# Tuning a minibinder for a haloacid dehalogenase

The target was a haloacid dehalogenase from Bacillota. The site considered here lies toward its C-terminal end, where strands, loops and parts of helices form a mixed polar and nonpolar surface.

Target sequence: MTVPFAILFDMDGTLLQTEKLSTPAFIRTFDQLRQKGLWQGETPDERELINVLGMTIEQIWDKLLPGASEEAIRSADAFLLDNEIQLLKERVTELYPDVKSTLEKLHEKGVALFVASNGQEEYIDAICQAYELKPLMTDLYSAGRFRTHSKNDLVAKLLSDYKIGQAIMVGDRHSDVEAGKTNGLFTIGCDFGFAKPGELDGADVIITSFSQLLNHLPAIDTNKQEQA

The starting binder was a helical protein of 83 residues: MTEEQREFLESLARQVIALDAEIAEYAARAGDPEARRLLKAARRRRATVVWMLAEAKKEFPDDSELFERLERETGLEGEGLNQ

All structures were computed, and every statement about binding is a prediction from a modeled interface, not a measurement. Each step applied substitutions to the parent, the best design so far, and was judged against it. The starting design had no reliable placement on the target.

## 1. A47S/W51E

This pair was predicted to be damaging. Both substitutions made the binder's second helix more polar, adding a hydroxyl at 47 and replacing a large aromatic ring with an acid at 51. Neither parent nor variant docked convincingly, so no contacts could explain the difference.

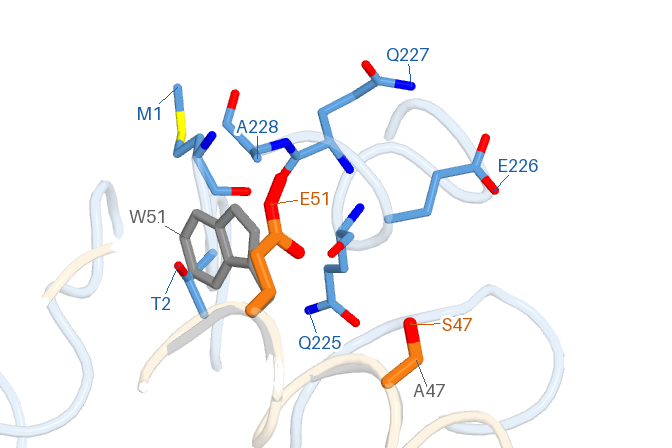
A47S/W51E near target M1, T2 and Q225 to A228, with the old binder overlaid on the new pose, old side chains gray, new ones orange and target residues blue. In every panel, a dashed line is a polar contact in that particular model; a bond that most other predictions lack is treated as absent in the text.

## 2. R45L/V49T

The variant was expected to be a weaker binder. In helix 2, leucine removed a positive charge and threonine put a hydroxyl in place of a valine methyl group. The binding geometry stayed uncertain, and the parent was kept.

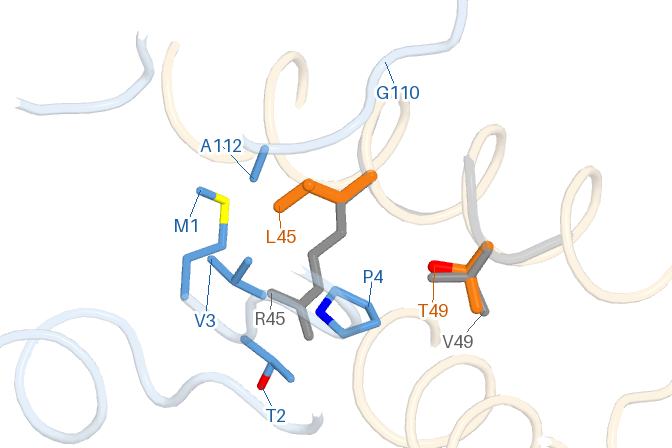
R45L/V49T near target M1 to P4, G110 and A112, with the old binder overlaid on the new pose.

## 3. M52E/E59W

These substitutions were predicted to be damaging. Helix 2 traded a flexible, nonpolar methionine for an acid, and an acid farther along for a bulky ring. Without a trustworthy complex, the cause remained open.

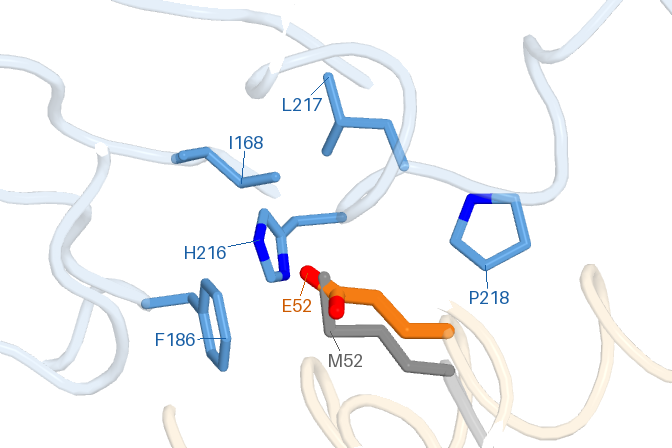
M52E with target I168, F186 and H216 to P218.

## 4. E4Y/F8V

Changing these two helix 1 residues gave a design expected to bind more weakly. Position 4 gained an aromatic ring and position 8 lost one, taking a small valine less suited to helices. Again, no dependable interface emerged.

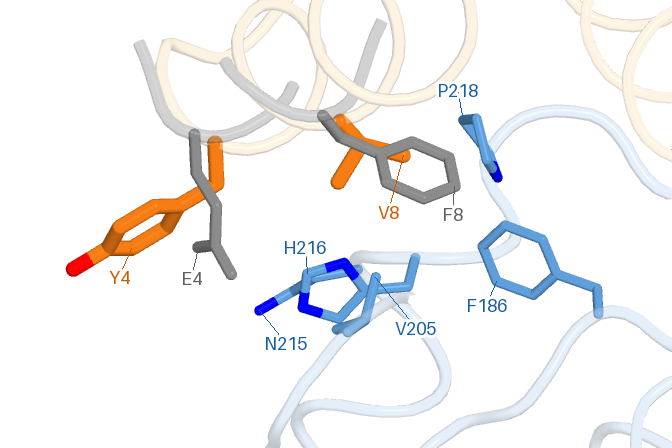
E4Y/F8V with target F186, V205, N215, H216 and P218.

## 5. E4K/A41E

The prediction for this combination was damaging. It reversed a charge in helix 1 and added an acid to helix 2, but the binder still found no well-defined position from which to read the effect.

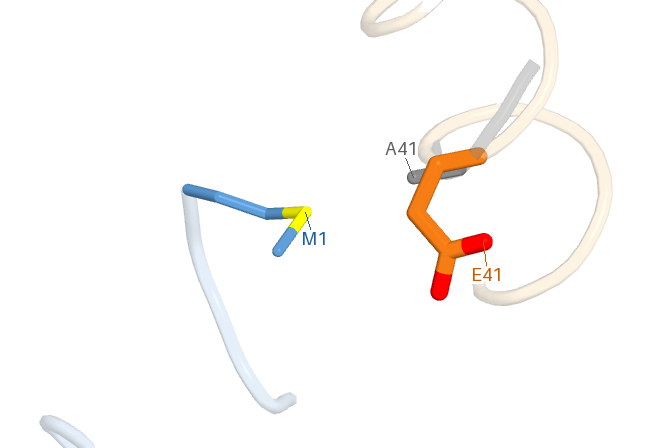
A41E near target M1, with the old binder overlaid on the new pose.

## 6. F8I/M52E

A weaker binder was expected from F8I/M52E. Isoleucine kept position 8 nonpolar without the ring, while glutamate again put a charge at 52. The placement remained unresolved, and the starting design stayed the parent.

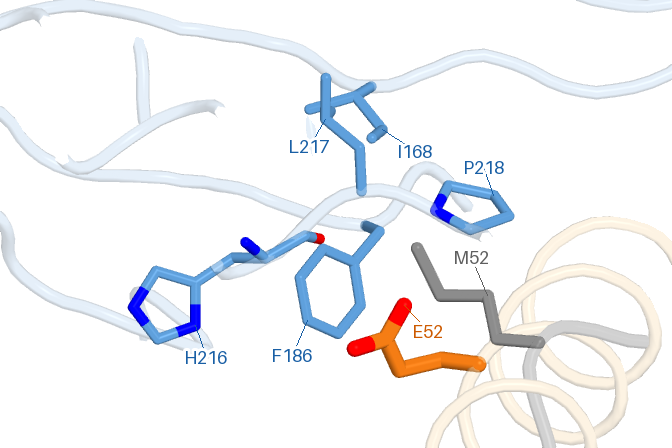
M52E beside target I168, F186 and H216 to P218.

## 7. R45K/E55N

This variant was expected to be a much stronger binder, and it became the parent. For the first time, the model placed the binder with confidence. K45, in helix 2, formed a salt bridge with target D204, lay against G184, L185 and F186, and made a backbone-to-backbone hydrogen bond with G184. Farther along the helix, N55 rested on target A219.

Lysine keeps arginine's charge in a slimmer side chain, which may have fitted this loop better. Asparagine is shorter than glutamate and uncharged, perhaps suiting a close approach to A219. Because they arrived together, neither could take the credit alone.

The pose also showed binder F8 against target F186, V205 and H216, binder L12 and V49 against F186, and binder W51 against F5 and Q166.

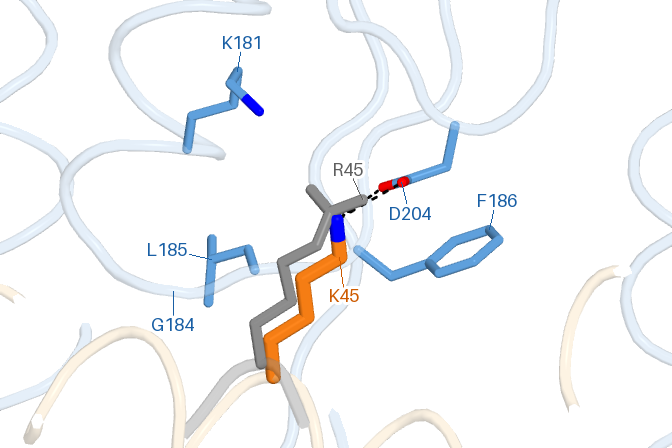
R45K with target K181, G184 to F186 and D204.

## 8. F8R/K45Y

F8R/K45Y was predicted to be severely damaging, and the defined pose disappeared. Arginine put a charge where binder F8 had covered a largely nonpolar patch, while tyrosine could not reproduce K45's salt bridge to target D204. Either mismatch could have been responsible, and the parent was retained.

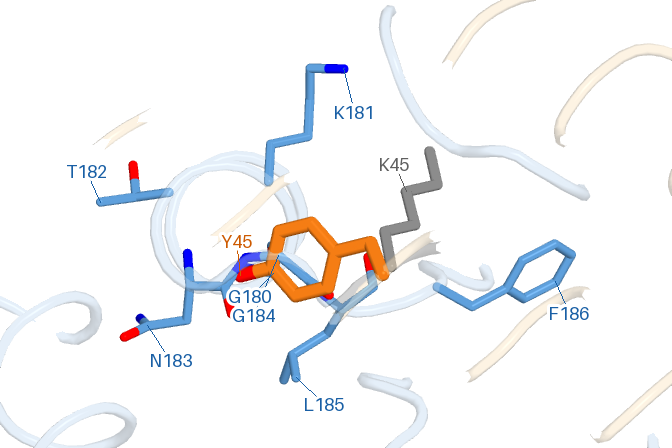
K45Y with target G180 to F186, the variant overlaid on the parent's pose.

## 9. A41R/N55Y

These helix 2 substitutions were predicted to be damaging and were dropped. Binder A41 had only grazed the target from K181 to G184, whereas R41 hydrogen-bonded to the K181 backbone and lay against T182 and G184. Y55 extended N55's contact with A219 to P218 and I220, with hydrogen bonds to the target backbone from A219 to D221.

The contacts did not explain the decline. Larger side chains can reach more of a target without improving predicted binding.

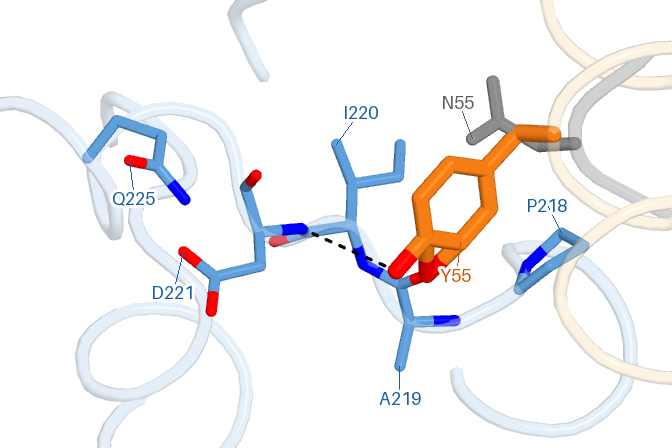
N55Y with target P218 to D221 and Q225.

## 10. F8L/V49A

The design was expected to be a weaker binder than its parent. Binder L8 still met target F186 and H216 but no longer reached V205, and A49 lost the contact that valine had made with F186. Binder K45 also came off F186, although binder Q15 gained a hydrogen bond to D204. Trimming two nonpolar side chains probably left this patch less well covered, and neither substitution was kept.

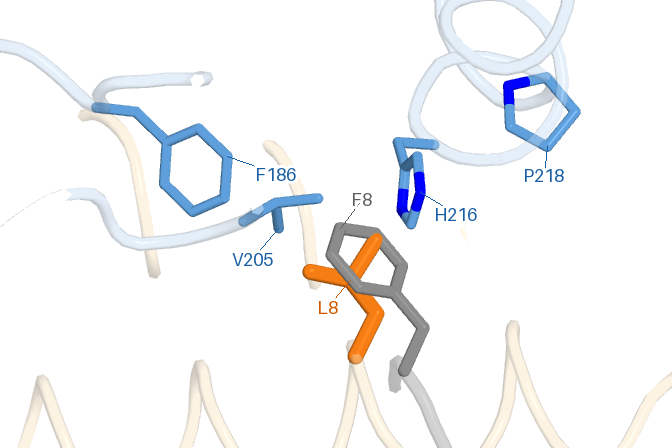
F8L with target F186, V205, H216 and P218.

## 11. L12Y/W51L

This pair was predicted to be advantageous and gave the new parent. In helix 1, Y12 preserved leucine's contact with target F186 and added a hydrogen bond to H216. Tyrosine suits such a boundary, offering a ring to the nonpolar residue and a hydroxyl to the polar one.

In helix 2, W51 had leaned on target F5 and Q166. The smaller L51 sat on P218 instead, and its backbone hydrogen-bonded to that of A219. Binder R37, R44 and N55 also gained hydrogen bonds to the backbones of target T182, G165 and L217, respectively, while binder F8 and K45 lost touch with F186. These scattered changes suggested that the binder had settled differently, though the contribution of each substitution was not separable.

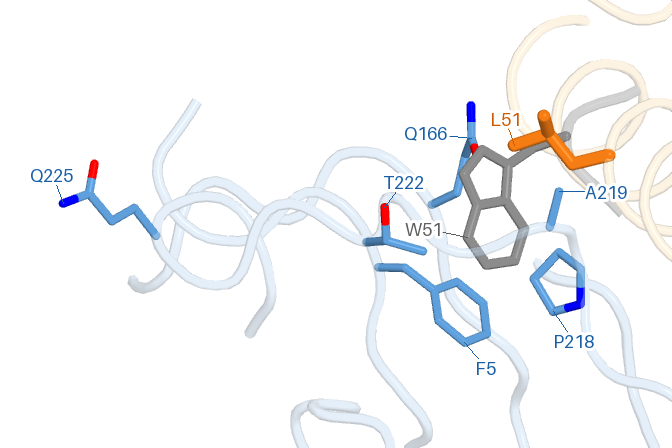
W51L with target F5, Q166, P218, A219, T222 and Q225.

## 12. S11T/P61K

Both together were predicted to be tolerated, with essentially no change. Binder S11, in helix 1, had no consistent target contact, and T11 only brushed D204. Loop position 61 stayed clear of the interface as proline or lysine. Binder Q15 picked up a hydrogen bond to D204 without an evident benefit, so the parent stood.

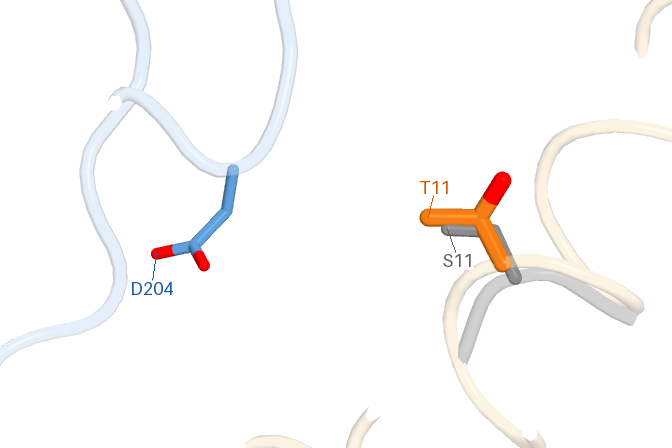
S11T with target D204.

## 13. T48S/V49W

A far weaker binder was expected here, and the model could no longer place it reliably. In the parent, T48 lightly touched target Q166, A167, F186 and P218, while V49 sat against F186. Tryptophan may have been too large for that space, although serine's loss of a methyl group at 48 could also have mattered. The pair was discarded.

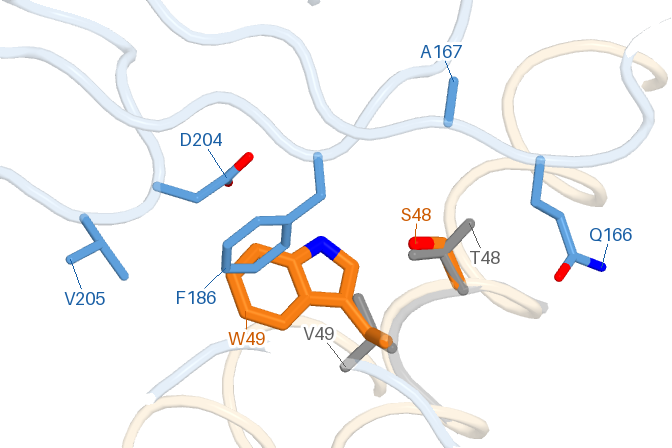
T48S/V49W with target Q166, A167, F186, D204 and V205, the variant overlaid on the parent's pose.

## 14. V49A/L51K

The substitutions were predicted to be highly damaging and left no credible pose. Alanine shortened the binder side chain touching target F186, and lysine brought a charge to the position resting on P218. V49A had also featured in the milder decline of step 10, but the different parent and partner prevented pinning the extra loss on K51. The parent was unchanged.

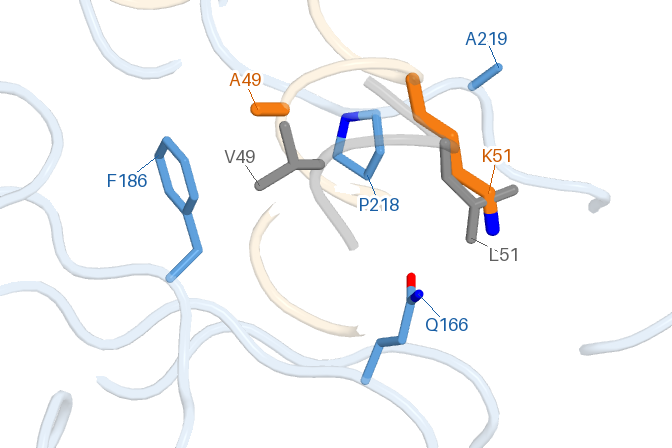
V49A/L51K with target Q166, F186, P218 and A219.

## 15. Y12S/K45R

This variant was expected to bind much more weakly, and its docking became uncertain. Serine kept a hydroxyl at 12 but lacked the ring that covered target F186 and, probably, the reach to H216. Arginine kept the charge at 45, yet its broader tip may have fitted poorly by G184, L185 and D204. The unplaced starting design also carried R45, which was suggestive but did not isolate it. Y12 and K45 stayed.

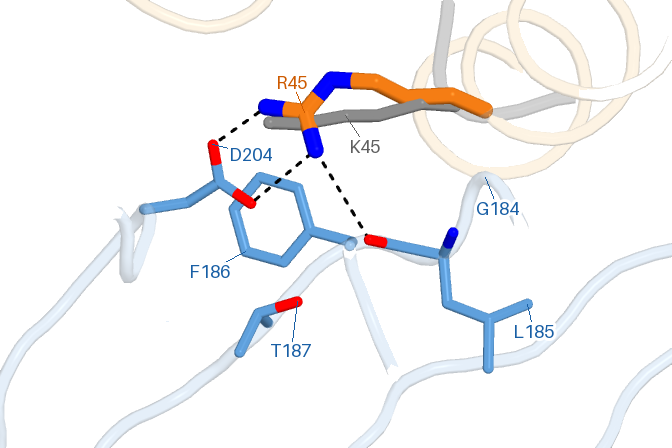
K45R with target G184 to T187 and D204.

## 16. R37Y/M52R

The predicted effect was strongly damaging, with no settled interface remaining. Binder R37 had hydrogen-bonded to the backbone of target T182, and M52 had nestled against I168, F186 and P218. Tyrosine may have missed the first interaction, while arginine's charge was a likely mismatch for the nonpolar cluster. Neither was carried forward.

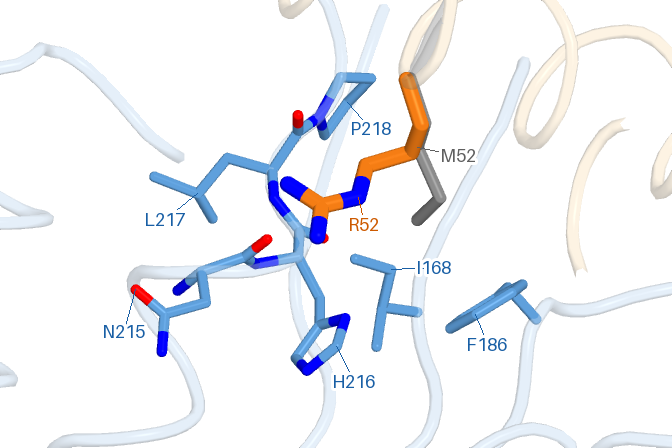
M52R with target I168, F186 and N215 to P218, the variant overlaid on the parent's pose.

## 17. L51H/K58N

L51H/K58N was predicted to be tolerated, performing about like the parent, which was kept. Binder H51 retained leucine's contact with target P218 and the backbone hydrogen bond to A219, and added a hydrogen bond to Q166. N58 gave up lysine's marginal contact with A219. Position 51 therefore seemed able to accept a polar ring that preserved the existing fit.

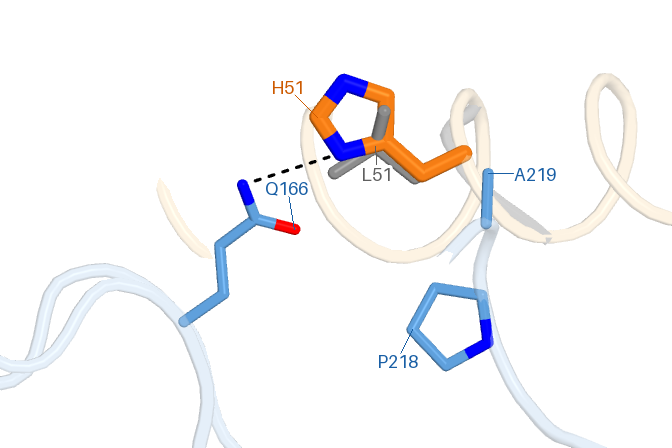
L51H with target Q166, P218 and A219.

## What this target wants from a binder

The best design came from step 11 and carried L12Y/R45K/W51L/E55N. It had a confidently modeled interface and was expected to be a far stronger binder than the start.

Final sequence: MTEEQREFLESYARQVIALDAEIAEYAARAGDPEARRLLKAARRKRATVVLMLANAKKEFPDDSELFERLERETGLEGEGLNQ

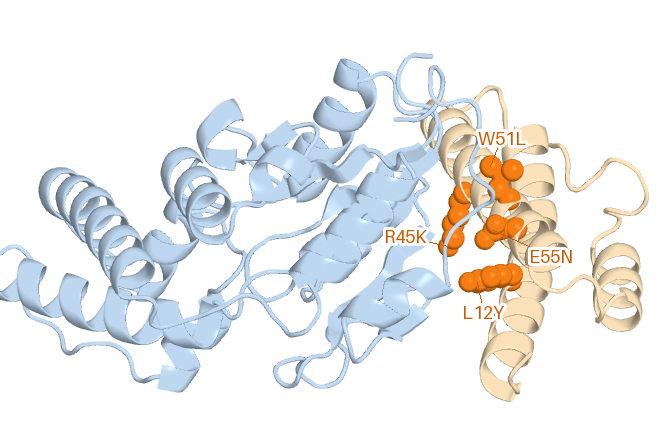
The whole final complex, with the target pale blue, the binder pale orange and the side chains that differ from the start as orange spheres.

The predictions favored nonpolar coverage of target F186 and its neighbors I168 and P218. Helix 2 supplied it with a compact V49, a flexible M52 and a medium-sized L51, where histidine was also tolerated. Helix 1 contributed aromatic rings, with F8 against target H216 and Y12 both covering F186 and hydrogen-bonding to H216.

Around that center, the favored design used polar side chains. Binder K45 paired with target D204, which Q15 also touched. Binder R37 hydrogen-bonded to the backbone of T182, R44 to those of G165 and N183, and the small, neutral N55 to that of L217.

The predictions disfavored variants with charges at binder positions 8, 51 or 52, smaller residues at 8 or 12, and replacements for R37, K45 or V49. Adding bulk at 41 and 55 together was also unfavorable. Since every substitution was tested with a partner, these preferences are inferences from pairs, but they consistently favored a well-fitted nonpolar center with polar contacts around its rim.